# Nanobody variants against a deazaflavin-dependent oxidoreductase

The target was a nitroreductase family deazaflavin-dependent oxidoreductase from Intrasporangiaceae.

Target sequence: MDVTDLRPTGSCELTTTGRRSGAGRRIEIWYVVVDGEVVVTGTPGRRDWLANLRADPRARLHLTGPERDVDVVATEVTDPAARRALVREIWRVQPWYSRQGHSLDSWVARAPIVTLRRAESRAA

Starting nanobody (VHH) sequence: EVQLVESGGGLVQPGRSLTLSCAASGFPIDFMITGWYRQAPGKQRELVAAILGSGTRYADSVKGRFTISRDNAKNSIYLQMNSLRPEDTALYYCAAGYESDYFDYWGQGTQVTVSS

Structure prediction before any mutation:
């Protein structure tokens, strides 16, 4: 996904497919750009949006400034070493995450972390 | 220390109005997604209204009757509830966080009871 016109972090919306209902589930969430990739994450804990993406990794990213919708495919970051490296970069780019009272170890173990890549043509 | 404190609940007759307040301390609320949730007896907690970066959101059952607002100078959010109905009876919670469907901070709640 081309991120050259995105701020390093900001607010967006994400539409996932509800794993029980099959219906679109549109939420507001922050994004962080790390090494040219869009990352969505949150404080350690369960997330419905992660459960939805595990069941169906196809999603739609809604950006503002300029407004555009991008069909994306989510990849969960599961390797502990990769998670640790990425959390350090996430915290550097969006320091608010590091100030929420959760240790680095807790984030590595339990934070929801996915990368979003533009869906290849016609996959949407 | 991050705290959210609700106030303004009470017993009111159907058709009347009530304003709930939520004072935040320990963080500025203008950088967070904030909202009101409610939980009626025997039901799951549900969103009532939220202030998002993209604007305000309301549950269908309260649209046109309830209004959420934020006062950044007082670090507070409010819920104006008009034309109250018995089905609005619930414990109302103020919440704040970084995602519209997951909130890191919650108040203790304030009871609203709508009864004749």
């Amino acid at each position: 996904m081309d991120v050259t016109d995105l701020r390093p972090t900001g607010s967006c919306e994400l539409t996932t497919t509800g794993r029980r209902s099959g219906a679109g589930r549109r939420i507001e969430i922050w994004y962080v750009v790390v090494d040219g990739e869009v990352v969505v994450t949150g404080t350690p804990g369960r997330r419905d949006w992660l459960a939805n993406l595990r069941a169906d990794p196809r999603a739609r990213l809604h950006l503002t400034g300029p407004e555009r919708d991008v069909d994306v495919v989510a990849t969960e970051v599961t390797d502990p070493a990769a998670r640790r490296a990425l959390v350090r970069e996430i915290w550097r780019v969006q320091p608010w995450y590091s100030r929420q009272g959760h240790s680095l170890d807790s984030w590595v173990a339990r934070a929801p972390i996915v990368t979003l890549r533009r869906a290849e043509s016609r996959a949407a | 220390e991050v705290q959210l404190v609700e106030s303004g609940g009470g017993l009111v007759q159907p058709g009347r109005s009530l304003t709930l307040s939520c004072a935040a301390s320990g963080f500025p609320i203008d950088f967070m997604i904030t909202g009101w949730y409610r939980q009626a007896p025997g039901k799951q907690r549900e969103l009532v209204a939220a202030i998002l970066g993209s604007g305000t959101r309301y549950a269908d059952s309260v649209k046109g009757r309830f209004t959420i607002s934020r006062d950044n100078a007082k670090n507070s959010i409010y819920l104006q509830m008009n034309s109250l109905r018995p089905e609005d009876t619930a414990l109302y919670y103020c919440a704040a966080g970084y995602e519209s469907d997951y909130f890191d901070y919650w108040g203790q709640g304030t009871q609203v009871t709508v009864s004749s």

All structures and binding effects described here were computed by a predictive model, not measured in a laboratory.

## p.Tyr102Asn

After p.Tyr102Asn, the binder was predicted to hold the target far more loosely than the starting design, which remained the baseline. In the binder's CDR3 loop, Tyr102 had rested against target Arg47. The mutant could not be placed reliably, perhaps because asparagine lacks the broad ring that suits an arginine neighbour.

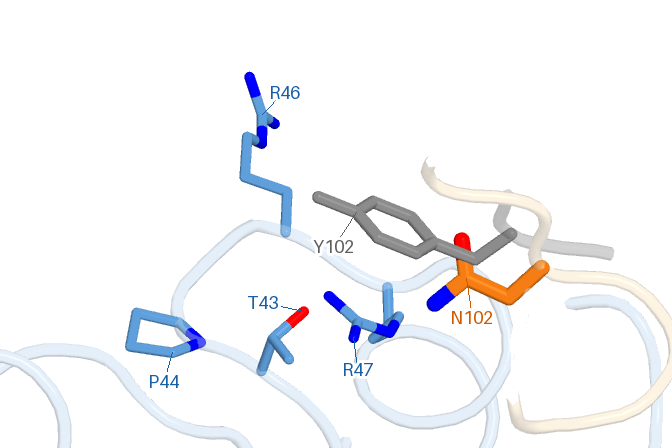
The p.Tyr102Asn mutant laid onto the baseline pose, with the old side chain gray, the new one orange, and target Thr43, Pro44, Arg46 and Arg47 blue. In every panel, a dashed line is a polar contact in that particular model; only those that persist from model to model count as bonds in the text.

## p.Tyr102Asp and p.Asp104Ser

With p.Tyr102Asp and p.Asp104Ser in CDR3, modelled binding was much weaker. Binder Tyr102 had contacted target Arg47, and binder Asp104 had hydrogen-bonded to target Thr43. No dependable complex emerged, and this pairing could not separate the two effects.

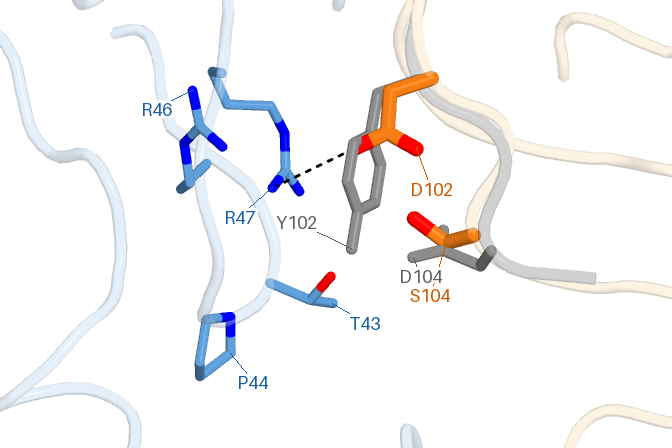
The p.Tyr102Asp and p.Asp104Ser edits near target Thr43 and Arg47.

## p.Leu52Arg and p.Glu99Asp

Together, p.Leu52Arg and p.Glu99Asp sharply lowered predicted affinity. CDR2 Leu52 had only grazed target Glu28, whereas CDR3 Glu99 had contacted target Ile29, formed a salt bridge with Arg47 and hydrogen-bonded to Trp49. The shorter aspartate may have fallen short of those partners, but the pose was uncertain and neither edit was isolated.

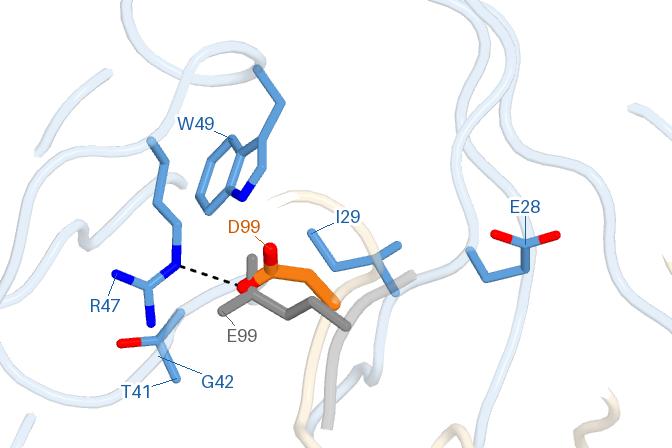
The p.Glu99Asp edit among target Ile29, Arg47 and Trp49.

## p.Gly53Arg

According to the prediction, p.Gly53Arg left the nanobody binding far more tightly, and the mutant became the baseline. This CDR2 position kept its backbone hydrogen bond to target Glu28. Binder Asp104 and Tyr105 gained packing against target Trp96, while binder Tyr98 lost its contacts with target Gln100. Arginine itself added no steady contact, so the benefit may have been indirect, perhaps from restraining the loop where glycine had been flexible.

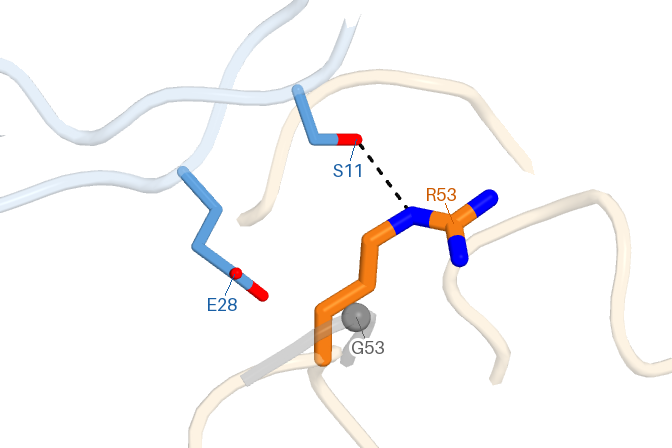
The p.Gly53Arg edit beside target Ser11 and Glu28.

## p.Leu52Tyr and p.Ser100Leu

Against the target, p.Leu52Tyr with p.Ser100Leu made for a much worse predicted binder. CDR2 Leu52 had scarcely reached target Glu28, but CDR3 Ser100 had packed against it and bonded to its backbone through both main chain and side chain. Losing the serine hydroxyl or adding bulk at either site could have been responsible; the mutant's placement was too uncertain to tell.

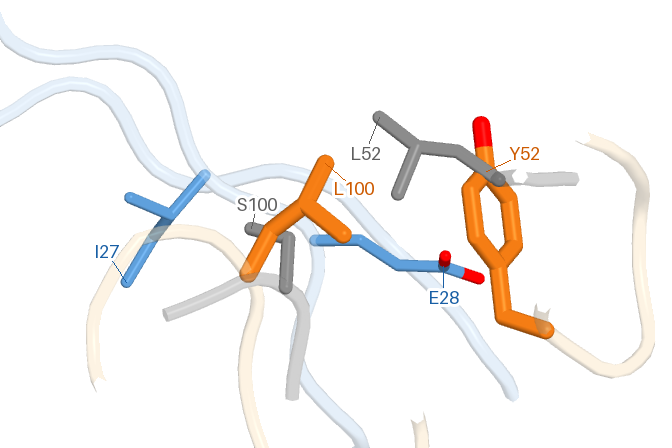
The p.Ser100Leu and p.Leu52Tyr edits near target Ile27 and Glu28.

## p.Ile33Leu and p.Asp104Asn

The p.Ile33Leu and p.Asp104Asn pair compromised predicted affinity. In CDR1, leucine largely lost isoleucine's packing against target Glu28, while binder Asn104 preserved the contacts with target Thr43 and Trp96. Binder Asp101 also came near the like charge of target Asp48. Poorer packing and repulsion were both plausible causes, and neither edit could be singled out.

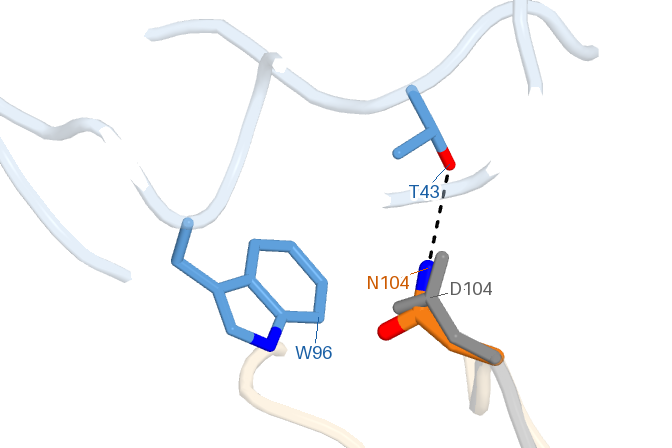
The p.Asp104Asn edit with target Thr43 and Trp96.

## p.Glu99Leu

After p.Glu99Leu, the binder's computed hold on the target was far looser than the baseline's. Leucine could reproduce neither glutamate's salt bridge to target Arg47 nor its hydrogen bond to target Trp49. No reliable pose was found, suggesting that hydrophobic bulk could not replace these polar links.

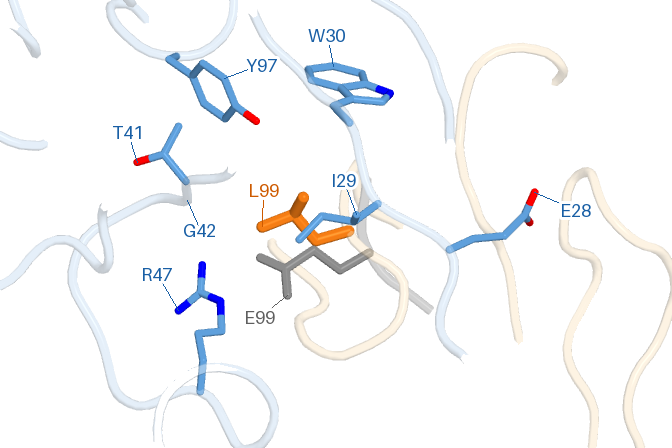
The p.Glu99Leu mutant laid onto the baseline pose near target Ile29, Thr41 and Arg47.

## p.Pro28Asp

With p.Pro28Asp, the nanobody appeared in the model to bind about as tightly, and the edit was not retained. CDR1 Pro28 had touched target Trp96 in the starting design but had no persistent contact in the current baseline. Aspartate made none either, which probably explained the tolerance.

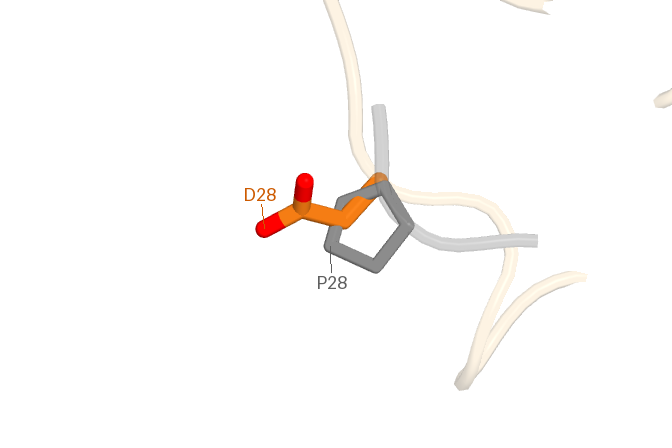
The p.Pro28Asp edit, with no target residue close enough to draw.

## p.Ile33Val

The effect of p.Ile33Val was to lower predicted affinity. Binder Ile33 had packed against target Glu28, which valine, one carbon smaller, hardly reached. Leucine had weakened the same contact, suggesting that both the length and branching of isoleucine mattered.

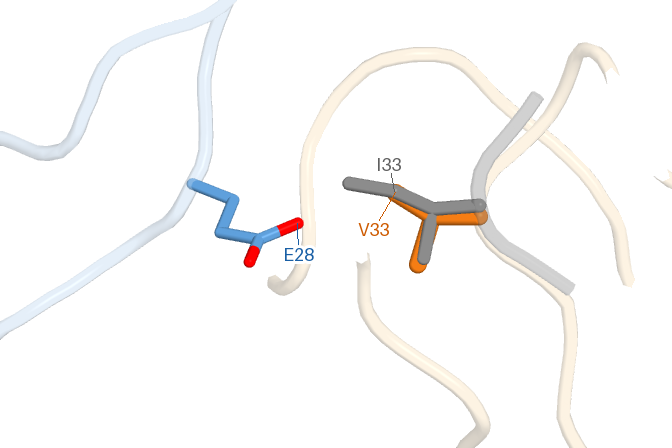
The p.Ile33Val edit beside target Glu28.

## p.Asp104Ser

The p.Asp104Ser edit was expected to leave the nanobody binding far less tightly. Serine lost the hydrogen bond to target Thr43 and only brushed target Trp96, probably because it was too short. A new backbone hydrogen bond between binder Tyr98 and target Trp30 evidently did not compensate.

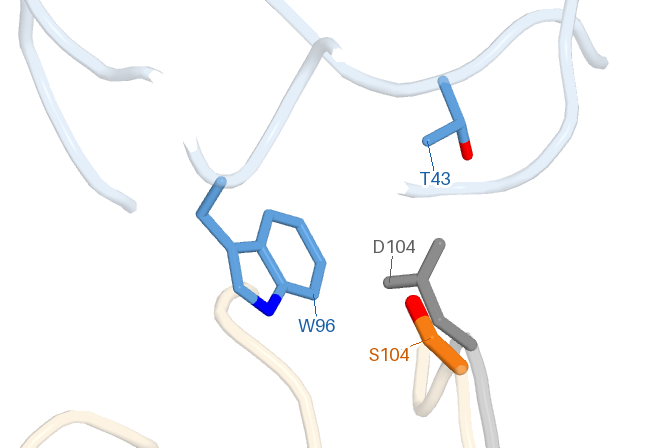
The p.Asp104Ser edit with target Thr43 and Trp96.

## p.Asp101Thr

Against the target, p.Asp101Thr made for a far worse binder in the model. In the baseline, CDR3 Asp101 formed a salt bridge with target Arg25 and lay against target Ile27. Neutral threonine could not keep that charge pairing, a plausible cause, although its own contacts could not be established.

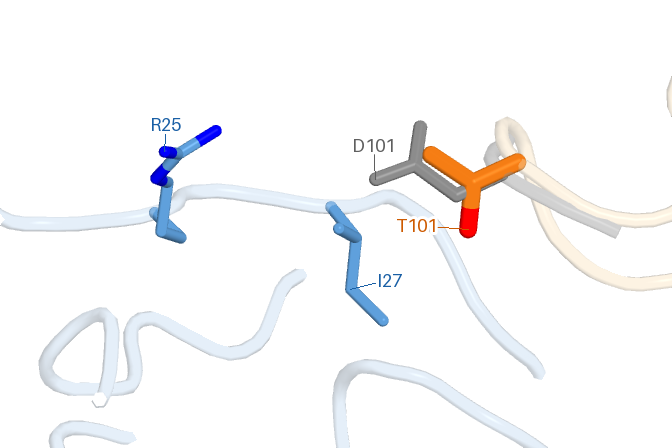
The p.Asp101Thr edit near target Arg25 and Ile27.

## p.Ser54His and p.Tyr102Thr

The combination of p.Ser54His and p.Tyr102Thr severely compromised predicted affinity. The backbone of CDR2 Ser54 had hydrogen-bonded to target Glu28, and binder Tyr102 had leaned on target Arg47. The mutant had no trustworthy pose. Losing the ring may have sufficed, as with p.Tyr102Asn, but histidine's share was unknown.

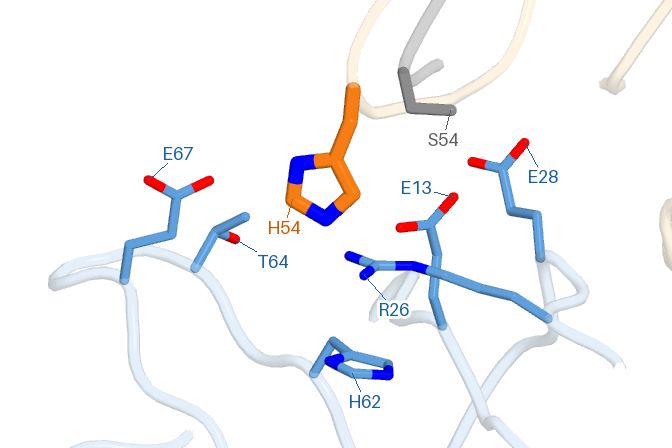
The p.Ser54His edit near target Glu13, Arg26 and Glu28.

## p.Asp104Gln

After p.Asp104Gln, the binder was predicted to grip more loosely than the baseline. Glutamine kept the hydrogen bond to target Thr43 but packed against that residue instead of target Trp96. The penalty was milder than with serine, suggesting that the bond helped while aspartate's size or charge also mattered.

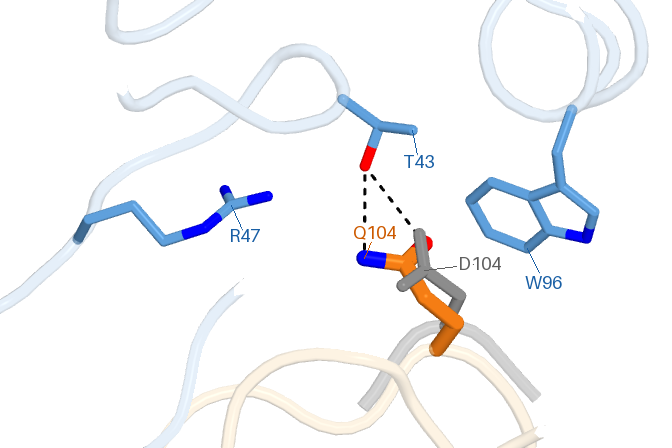
The p.Asp104Gln edit among target Thr43, Arg47 and Trp96.

## p.Ser54His and p.Glu99Thr

With p.Ser54His and p.Glu99Thr, computed binding was far weaker. Binder Ser54 had bonded to target Glu28, and binder Glu99 had engaged target Ile29, Arg47 and Trp49; the mutant's arrangement was unresolved. Short, uncharged threonine seemed a poor substitute for glutamate, although histidine could also have contributed.

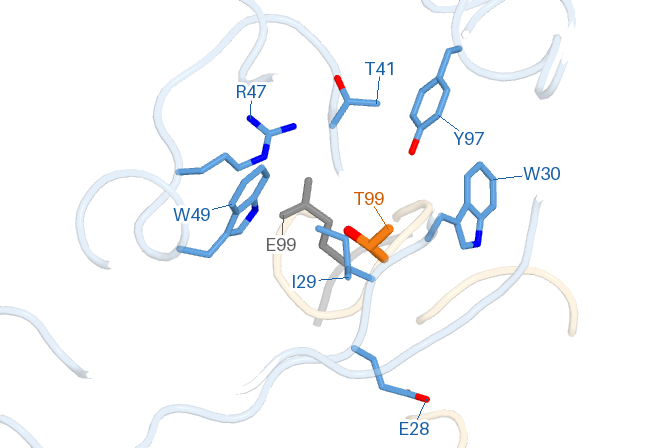
The p.Glu99Thr edit laid onto the baseline pose near target Ile29, Arg47 and Trp49.

## p.Arg53Leu and p.Asp101Met

Introducing p.Arg53Leu and p.Asp101Met greatly lowered predicted affinity. Binder Arg53 had bonded to target Glu28 through its backbone, which leucine could in principle also do. Methionine, however, could not replace the salt bridge from binder Asp101 to target Arg25. Without a credible pose or separate mutants, the cause remained open.

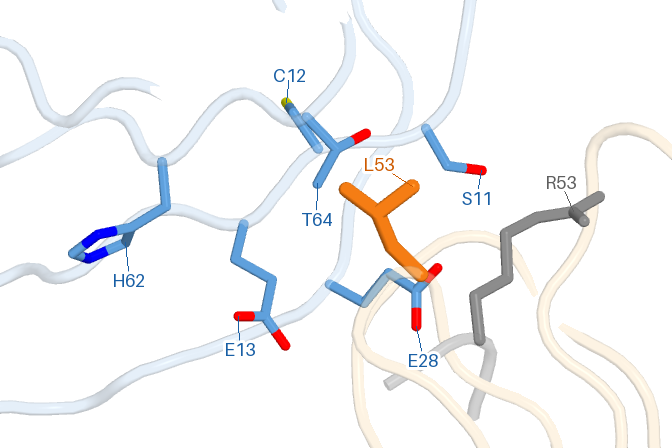
The p.Arg53Leu edit near target Ser11, Glu13 and Glu28.

## p.Tyr98Met

In the model, p.Tyr98Met left the nanobody binding more tightly, and the edit joined the baseline. CDR3 Tyr98 had contacted target Trp30, Gly42, Trp96 and Tyr97, and hydrogen-bonded to target Arg47 and the Thr43 backbone. Methionine retained only the tryptophan contacts. These losses did not explain the gain, though a slimmer nonpolar side chain may have fitted the rings more comfortably.

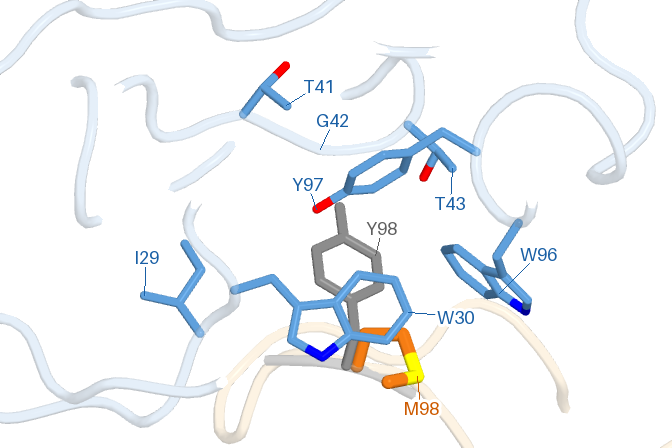
The p.Tyr98Met edit among target Trp30, Gly42, Trp96 and Tyr97.

## p.Thr34Val and p.Met98Pro

Together, p.Thr34Val and p.Met98Pro made for a better predicted binder, and both were carried forward. CDR1 position 34 had no stable target contact before or after, and proline kept methionine's packing against target Trp30 and Trp96. Binder Met32 replaced Phe31 against target Trp30, and binder Tyr105 gained packing against target Gln100. Proline may have stiffened CDR3, or valine may have adjusted CDR1; neither was tested alone.

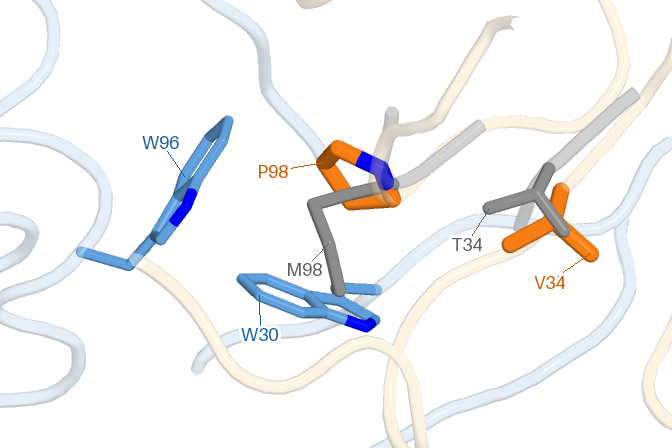
The p.Met98Pro and p.Thr34Val edits with target Trp30 and Trp96.

## p.Leu52Asp

The p.Leu52Asp edit reduced expected affinity. Binder Leu52 by now packed against target Glu28, and aspartate put a like charge beside it, probably causing repulsion. Binder Ser54 exchanged its hydrogen bonding to Glu28 for a bond to target Glu13, and new packing of binder Arg53 against Glu28 did not offset the loss.

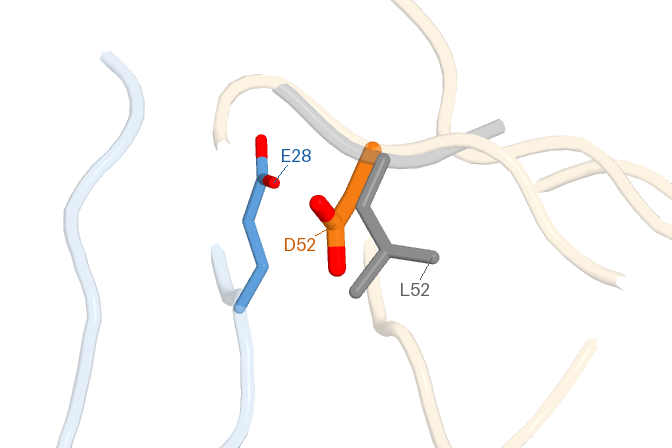
The p.Leu52Asp edit beside target Glu28.

## p.Tyr102Asp

After p.Tyr102Asp alone, the modelled binder held on far more loosely than the baseline. Aspartate still touched target Arg47 and even added a salt bridge. Binder Phe31 gained a hydrogen bond to target Trp30, as did binder Arg53 to target Ser11 and Thr64. However, binder Ser54 lost its bonds to target Glu28, and binder Tyr105 its packing against target Gln100. Complementary charge apparently could not substitute for tyrosine's ring.

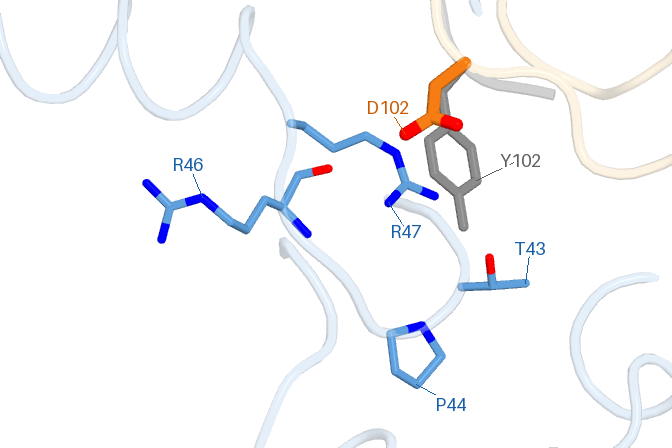
The p.Tyr102Asp edit near target Pro44, Arg46 and Arg47.

## Final design and target preferences

The best design combined p.Thr34Val, p.Gly53Arg and p.Tyr98Pro. It had a confidently modelled interface and was predicted to bind far better than the start.

Final sequence: EVQLVESGGGLVQPGRSLTLSCAASGFPIDFMIVGWYRQAPGKQRELVAAILRSGTRYADSVKGRFTISRDNAKNSIYLQMNSLRPEDTALYYCAAGPESDYFDYWGQGTQVTVSS

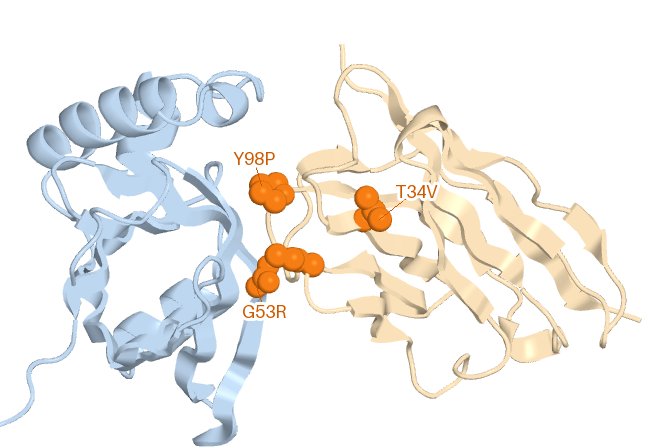
The final complex, with the target pale blue, the binder pale orange and side chains that differ from the start as orange spheres.

The predictions favored a CDR3 with precisely placed polar groups: Glu99 reaching target Arg47 and Trp49, Asp104 bonding to target Thr43 beside Trp96, and Asp101 against target Ile27. They also favored aromatic Tyr102 against target Arg47, and nonpolar methionine or proline at position 98 against target Trp30 and Trp96. Binder Met32 and Tyr105 added contacts in that tryptophan region but were never varied.

Around target Glu28, the preferred binder supplied hydrophobic packing from Ile33 and Leu52 and hydrogen bonds from Ser54, Ser100 and the backbone of Arg53, where arginine far outperformed glycine. The serines were only edited in pairs with other positions, so their individual importance was less certain.

The predictions argued against removing the CDR3 carboxylates, shortening Ile33, placing an acid at position 52, or trading the Tyr102 ring for a small polar group, even one that added a salt bridge.